Student: The target is a YCII-related domain-containing protein from Ascomycota.

Target sequence: MSNEFLCILPDKPDAQAKRLEVRSKHLEGVKPLVEAGKVVVGGAMLNAHPSEGETPSFKGSMLIVLGEKEEDAWEVIRNDIYTKSGVWDLNAAQVIPFKSAVRVGA

Starting nanobody: QVQLQESGGGLVQAGGSLRLSCAASGSSIRNLPAGWYRQAPGKQREFVAISHGGQPVYAGSVKGRFTISRDNAKNTVYLQMNSLEPEDTAVYYCNVQRGITDYWGQGTQVTVSA

The predicted pose of the binder on its target:
């Protein structure tokens, strides 16, 4: 009984430097969740697609988290280094019940 | 996939300079976050600097003294370290990030004598 939850996780203003600084710790935390099947899609939301060699401008993150209830997704979000270090703006975050129709590997 | 080779470490007196290089092979690192971490004996690995598309971010303890740069034609990331202090003594590791994977080099020793 696993449900999908779409997590829209805007960054706080001026968070881009901190996002880059702690990203390795974020990856370390997310990798076991991906391996366990808890996080099934993840990526960065952008303000625009960058040209070659240009620094991306980040809007935030997106995840699809599996769980029984919405709080299971919020728990993943709250425990992430991006929450703890002040990258994500949880006041603006959304967790939305979701049903995938198509997923193709990146 | 991505293989990283650091060079440029060594022994230097306080106030001196070193330039570290990290040559990547296997794939282009042009559009990937790439940077440097360091580990002193008995301490955890700590962030030094990272660059993504030319935007640098530095740890507070090295800001103004260290400069990260890239040469995309050579698939190489550099760390220019100026005004070195004994507290900068550590093994310096290159890091490149692709997707959810970190790639690490073998490390290069930097020793700063008083």
């Amino acid at each position: 009984m696993s449900n999908e939850f779409l997590c829209i996780l805007p960054d706080k203003p001026d968070a881009q430097a901190k996002r880059l600084e702690v990203r390795s710790k974020h990856l370390e935390g997310v990798k076991p969740l991906v391996e366990a099947g808890k996080v099934v899609v993840g990526g960065a939301m952008l303000n625009a697609h960058p040209s070659e060699g240009e620094t991306p401008s980040f809007k935030g993150s997106m995840l699809i988290v599996l769980g029984e209830k919405e709080e299971d997704a919020w728990e993943v979000i709250r425990n992430d280094i991006y929450t703890k270090s002040g990258v994500w703006d949880l006041n603006a975050a959304q967790v939305i019940p979701f049903k995938s129709a198509v997923r193709v590997g990146a | 996939q991505v293989q990283l080779q650091e060079s440029g470490g060594g022994l230097v007196q306080a106030g001196g300079s070193l330039r570290l290089s990290c040559a990547a092979s296997g794939s282009s690192i042009r559009n990937l976050p790439a940077g440097w971490y360091r580990q002193a004996p008995g301490k955890q690995r700590e962030f030094v600097a990272i660059s993504h598309g030319g935007q640098p971010v530095y740890a507070g303890s090295v800001k103004g003294r260290f400069t990260i740069s890239r040469d995309n034609a050579k698939n190489t990331v550099y760390l220019q370290m100026n005004s070195l202090e004994p507290e900068d003594t550590a093994v310096y590791y290159c890091n490149v990030q692709r997707g959810i994977t970190d790639y690490w080099g073998q490390g290069t020793q930097v020793t700063v004598s008083a």

All structures and outcomes here are computed predictions, with no experimental check.

What does G54Y do in the nanobody's CDR2, numbering sequentially along each chain?

Tutor: Computed binding stays about level. Glycine only grazes the target's Gly53 and Thr55, whereas tyrosine rests against Gly53 and forms a backbone hydrogen bond to Thr55. The binder's Gly53 and Gln55 lose hydrogen bonds, which may cancel the gain. We keep the starting design.

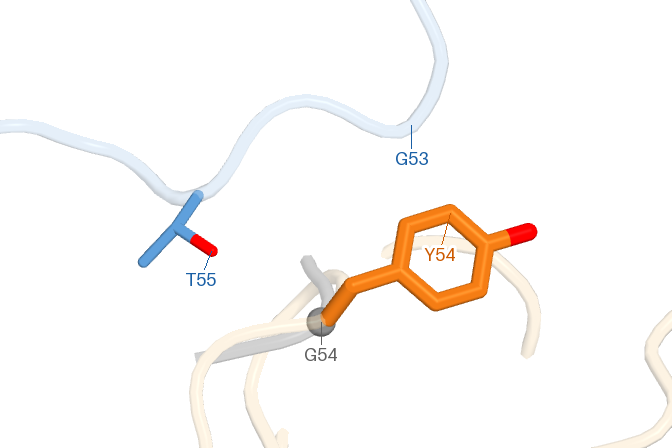
G54Y beside target Gly53 and Thr55, with the old side chain gray, the new one orange and target residues blue. Each close-up shows one of several predicted models, with close polar atoms joined by dashes; the text goes by what most predictions agree on, which may be fewer bonds.

Student: And G54N, at the same position?

Tutor: This mutant far outperforms the start in silico and becomes the current lead. Asn54 hydrogen-bonds to the target's Thr55 through both backbone and side chain, and a small polar amide plausibly suits that loop. Elsewhere, the binder's Pro33 meets target Leu20, while its Arg30 loses a salt bridge and its Gly53 a backbone bond. These contacts don't fully explain so large a gain.

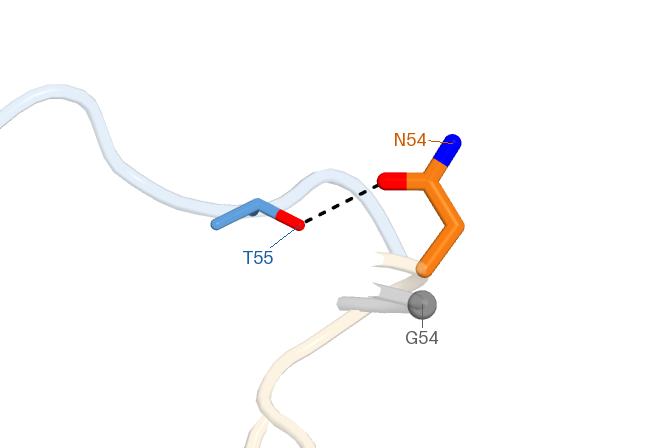
G54N with target Thr55.

Student: What about D102Q in CDR3?

Tutor: It is expected to be a stronger binder, so it takes over as the current lead, with Asn54 retained. Aspartate hydrogen-bonds to the target's Ser24 but puts a negative charge near Glu28. Neutral glutamine keeps that bond, adds one to the Ser24 backbone and reaches Leu27. Relief of repulsion and a closer fit to the helix probably both help. The binder's Arg30 also regains its salt bridge to target Glu52.

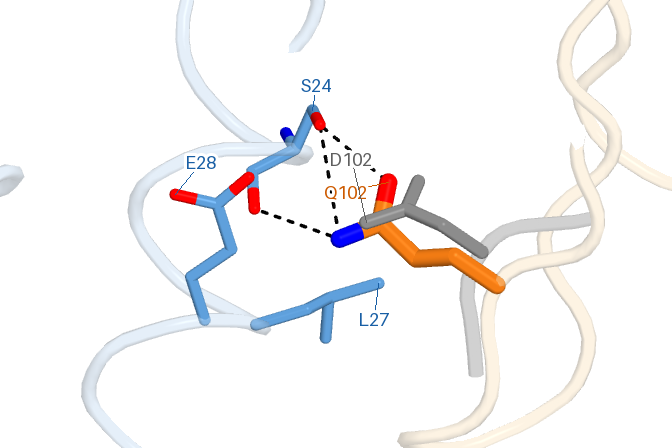
D102Q with target Ser24, Leu27 and Glu28.

Student: How does N95D fare, also in CDR3?

Tutor: Computed binding goes down, and the current lead stays. Asparagine hardly reaches the target's Ser24, while aspartate forms a salt bridge with Arg23. However, the binder's Gly99 loses its hydrogen bond to Arg23, and Gln102 loses its bond to the Ser24 backbone. The new charge pair may not repay that rearrangement and the cost of shedding water.

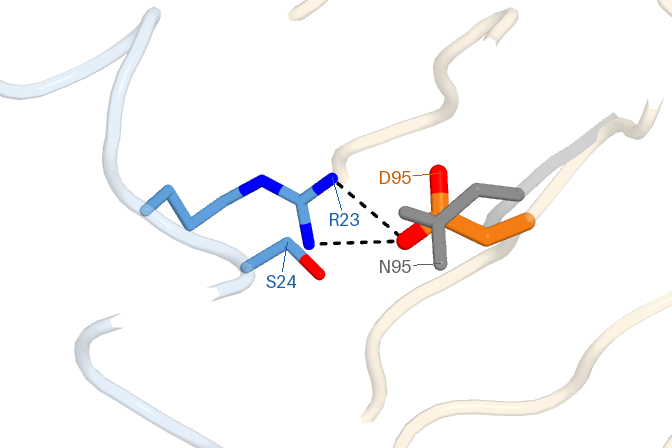
N95D with target Arg23 and Ser24.

Student: What if the aspartate goes further along that loop, with G99D?

Tutor: Predicted binding is essentially unchanged, so we keep glycine. Both residues hydrogen-bond to the target's Arg23 through their backbone, and the acid gains no salt bridge. That interaction seems to need no particular side chain.

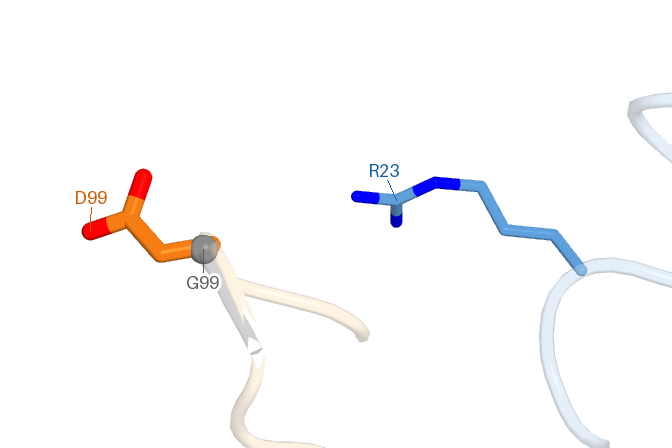
G99D with target Arg23.

Student: And next door, I100M?

Tutor: It performs on a par with the current lead in silico and isn't adopted. Isoleucine lies against the target's Lys31 and Val34, and methionine against Leu27, Val30 and Lys31. One hydrophobic fit appears to replace another of similar value.

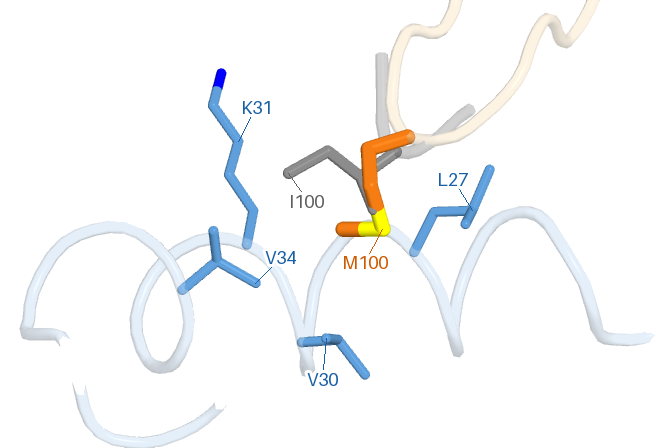
I100M with target Leu27, Val30, Lys31 and Val34.

Student: What happens with Q102I?

Tutor: The mutant is about as likely to bind, by the model, and Gln102 stays. Isoleucine gives up glutamine's hydrogen bonds to the target's Ser24 but fits against Ser24, Leu27 and Glu28. The binder's Asn95 picks up a bond to Ser24, while Gly99 loses its bond to Arg23. This suggests that an uncharged side chain of suitable size can do without hydrogen bonds of its own here.

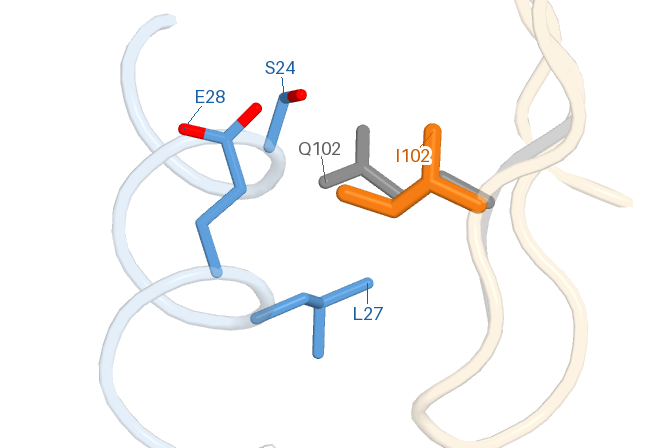
Q102I with target Ser24, Leu27 and Glu28.

Student: How about P33E in CDR1?

Tutor: That is a poorer predicted binder, so proline stays. Proline only skims the target's Arg23, and glutamate skims Arg23 and Leu20 without forming a salt bridge. The binder's Gly99 again loses its bond to Arg23, though Q102I tolerates that. Perhaps the cost comes from an unpaired charge, or from losing proline's restraint on the loop.

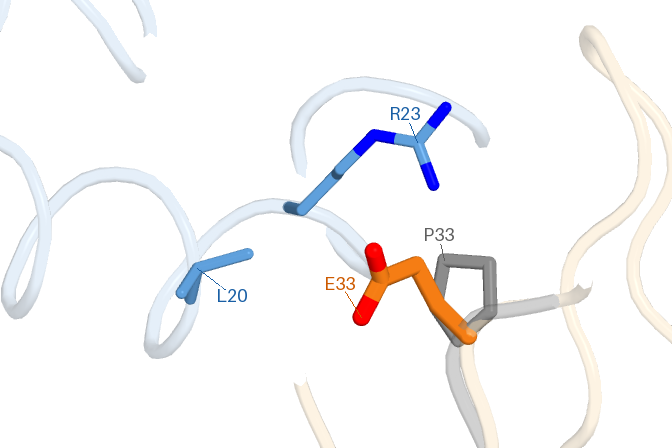
P33E with target Leu20 and Arg23.

Student: And N31H, in the same loop?

Tutor: Computed binding hardly moves, and the current lead stands. In that design, Asn31 has only glancing contact with the target's Glu52 and Gly53, and histidine merely brushes Glu52. There seems to be little gained or lost.

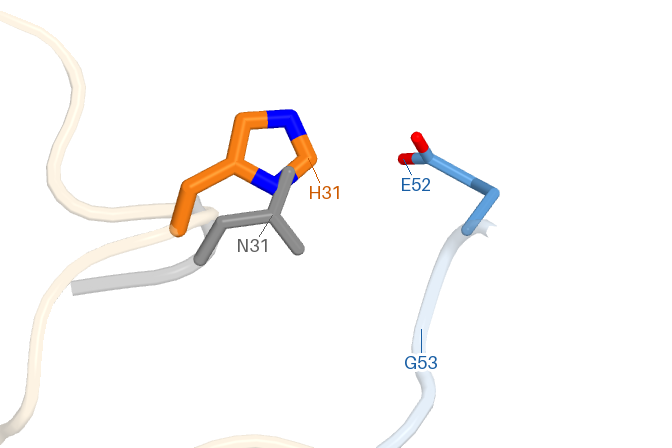
N31H with target Glu52.

Student: What does N54K do?

Tutor: It is a comparable predicted binder, and we keep Asn54. Lysine preserves the backbone hydrogen bond to the target's Thr55 but drops asparagine's other bonds to Thr55 and Gly53. New contacts from the binder's Asn31, His52 and Gln97 may compensate. Asparagine's side-chain bonding therefore looks dispensable in this design. Since tyrosine makes the backbone bond too, the contacts leave unclear why it offered no predicted gain over glycine.

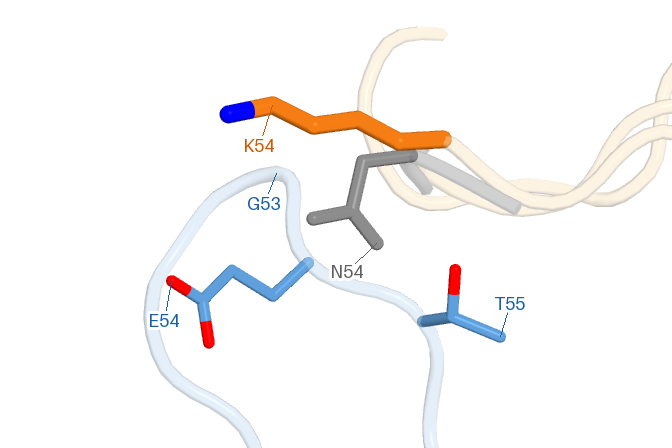
N54K with target Gly53, Glu54 and Thr55.

Student: What about an aromatic residue in CDR3, with Q102Y?

Tutor: It underperforms badly in silico and is dropped. Tyrosine still touches the target's Ser24 and Leu27 and bonds to the Ser24 backbone, but glutamine's bond to the serine side chain is gone. Around it, the binder's Tyr37 changes how it meets Ser24, and Pro33, His52 and Gly99 gain or lose contacts with Arg23. Since isoleucine manages without bonding to Ser24, the likelier problem is a bulky ring disturbing the fit along the helix.

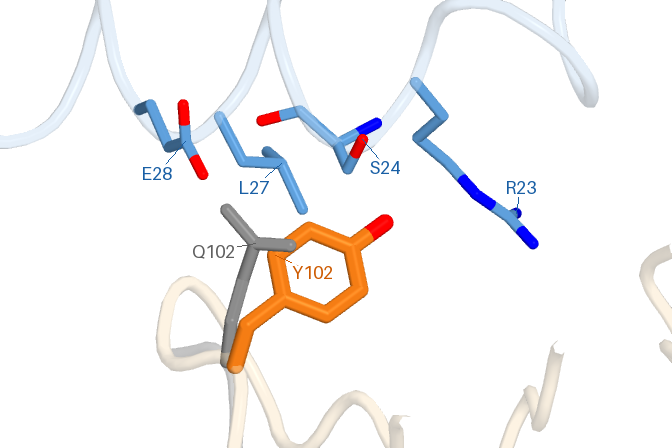
Q102Y with target Arg23, Ser24, Leu27 and Glu28.

Student: How does R30F compare, in CDR1?

Tutor: It is expected to bind about equally well, so arginine stays. The salt bridge to the target's Glu52 gives way to phenylalanine lying against the same residue. Either that contact compensates or the bridge contributes little.

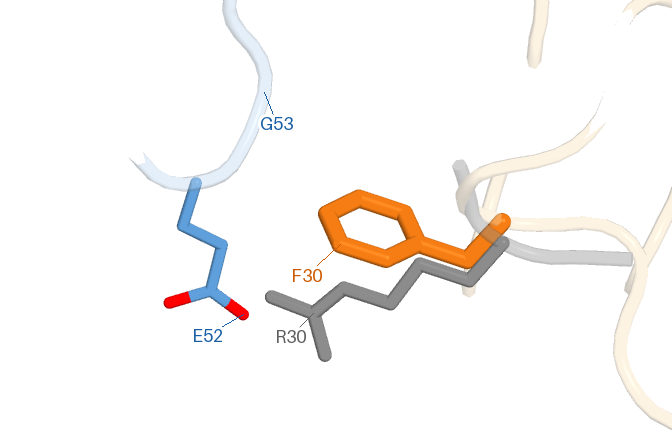
R30F with target Glu52 and Gly53.

Student: And a small side chain in CDR3, with Q102A?

Tutor: This mutant is less likely to bind, by the model, and we keep Gln102. Alanine loses the hydrogen bonds to the target's Ser24 and the contact with Leu27, and scarcely reaches Ser24 or Glu28. Alongside isoleucine and tyrosine, this suggests a size window: removing the charge isn't enough unless the side chain also fills the space without crowding it.

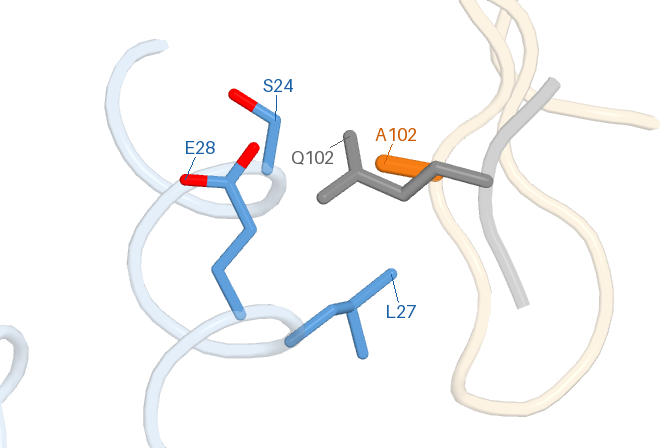
Q102A with target Ser24, Leu27 and Glu28.

Student: What if R30G removes that CDR1 side chain altogether?

Tutor: Computed binding holds roughly steady, and the current lead is kept. Glycine loses the salt bridge to the target's Glu52 and makes no lasting contact in its place. Together with R30F, that implies the bridge adds little, perhaps because water competes for both charges.

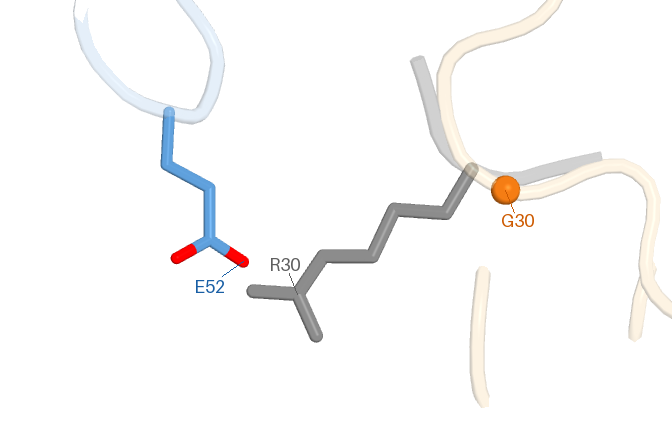
R30G with target Glu52.

Student: What comes of I50V in CDR2?

Tutor: The two designs are about even in silico, so isoleucine stays. Both branched hydrophobic residues sit against the target's Leu20. Valine is a carbon smaller but apparently covers it well enough.

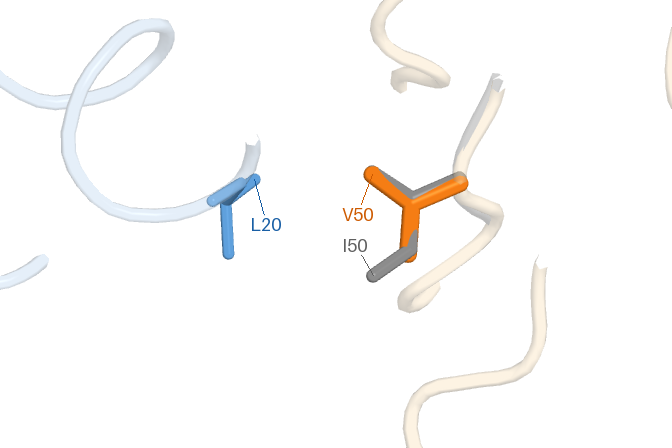
I50V with target Leu20.

Student: And P33Q in CDR1?

Tutor: It is expected to be a weaker binder and isn't kept. Where proline only grazes the target's Arg23, glutamine touches Leu20 and hydrogen-bonds to its backbone, so the contacts alone don't explain the decline. Glutamine is neutral, which makes losing proline's shape a better shared explanation with P33E than charge.

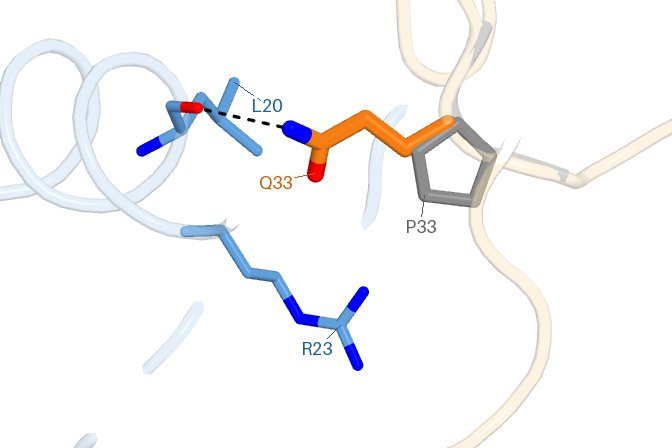
P33Q with target Leu20 and Arg23.

Student: What does Q55R do in CDR2?

Tutor: Predicted binding is much the same, leaving the current lead in place. Like glutamine, arginine lies along the target's Thr55 and holds it with a backbone hydrogen bond. The added positive charge finds no partner.

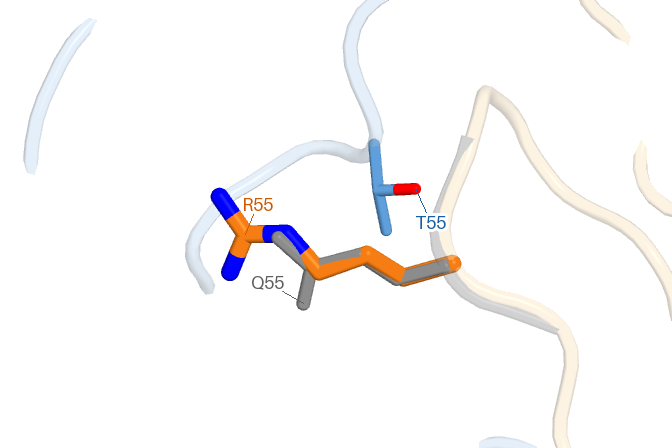
Q55R with target Thr55.

Student: And Q55L?

Tutor: Computed binding goes up, making this the current lead. Leucine keeps glutamine's contact and backbone bond with the target's Thr55 and also nestles against Gln16. A compact hydrophobic group may fill that space better than glutamine or arginine. Other shifts could matter too: the binder's Asn31 gains contacts with target Glu52 and Gly53, and Pro33 with Leu20, while Asn54 loses some hydrogen bonds.

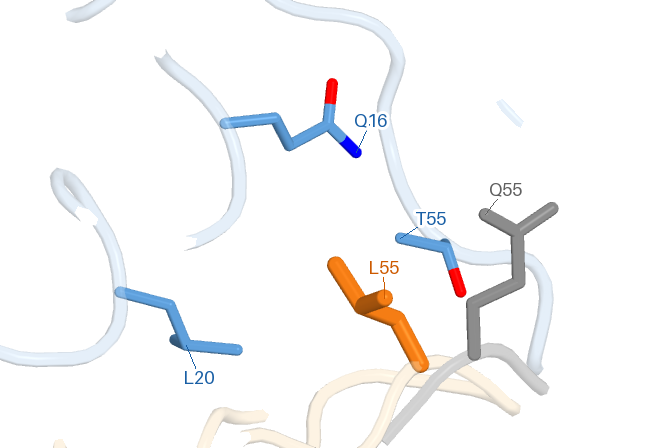
Q55L with target Gln16, Leu20 and Thr55.

Student: How does P33L fare in CDR1?

Tutor: It underperforms the current lead in silico, so Pro33 remains. Proline now rests against the target's Leu20, and leucine touches both Leu20 and Arg23, yet the added contact brings no benefit. With acidic, polar and hydrophobic replacements all predicted to be weaker, proline's compact, rigid ring probably matters to the loop's shape.

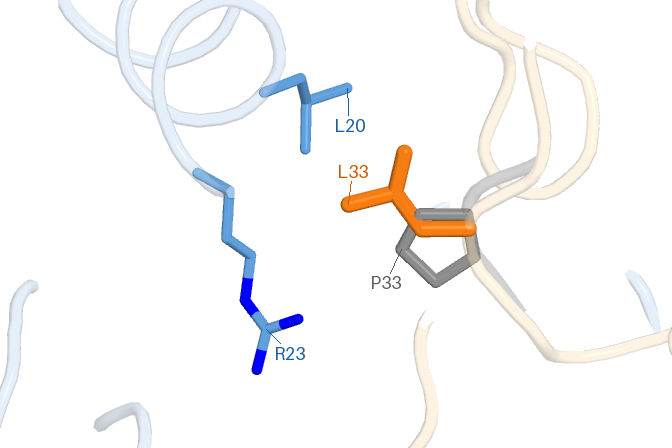
P33L with target Leu20 and Arg23.

Student: Which design comes out best overall?

Tutor: The one carrying G54N, D102Q and Q55L. It far outperforms the start in silico, and its interface is predicted with confidence.

Final sequence: QVQLQESGGGLVQAGGSLRLSCAASGSSIRNLPAGWYRQAPGKQREFVAISHGNLPVYAGSVKGRFTISRDNAKNTVYLQMNSLEPEDTAVYYCNVQRGITQYWGQGTQVTVSA

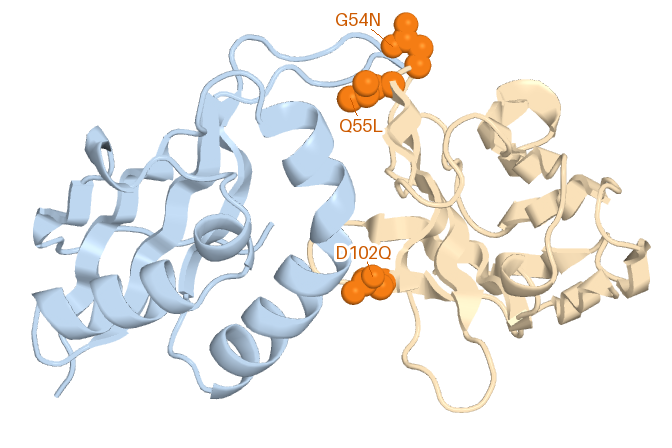
The final complex, with the target pale blue, the binder pale orange and side chains that differ from the start as orange spheres.

Student: So what does this target want from a binder?

Tutor: The predictions favor gripping its helical surface together with the loop around Thr55. On the helical side, the binder's Pro33, Ile50, His52 and Val57 surround target Leu20, and framework Phe47 and Tyr37 meet Glu21 and Ser24. In CDR3, Gln97 and the Gly99 backbone hold target Arg23, while isoleucine or methionine at 100 supplies hydrophobic contact. Position 102 favors a medium-sized, uncharged side chain, glutamine or isoleucine, against target Ser24 and Leu27.

On the loop side, the backbone of binder residues 52, 54 and 55 bonds to target Thr55. Asparagine is favored at 54, with lysine comparable, and leucine at 55, where it reaches target Gln16. Binder position 30 looks permissive.

The predictions argue against replacing the binder's Pro33, placing aspartate at 95, or using aspartate, alanine or tyrosine at 102. They also caution against valuing a salt bridge or hydrogen bond without checking how the rest of the interface responds.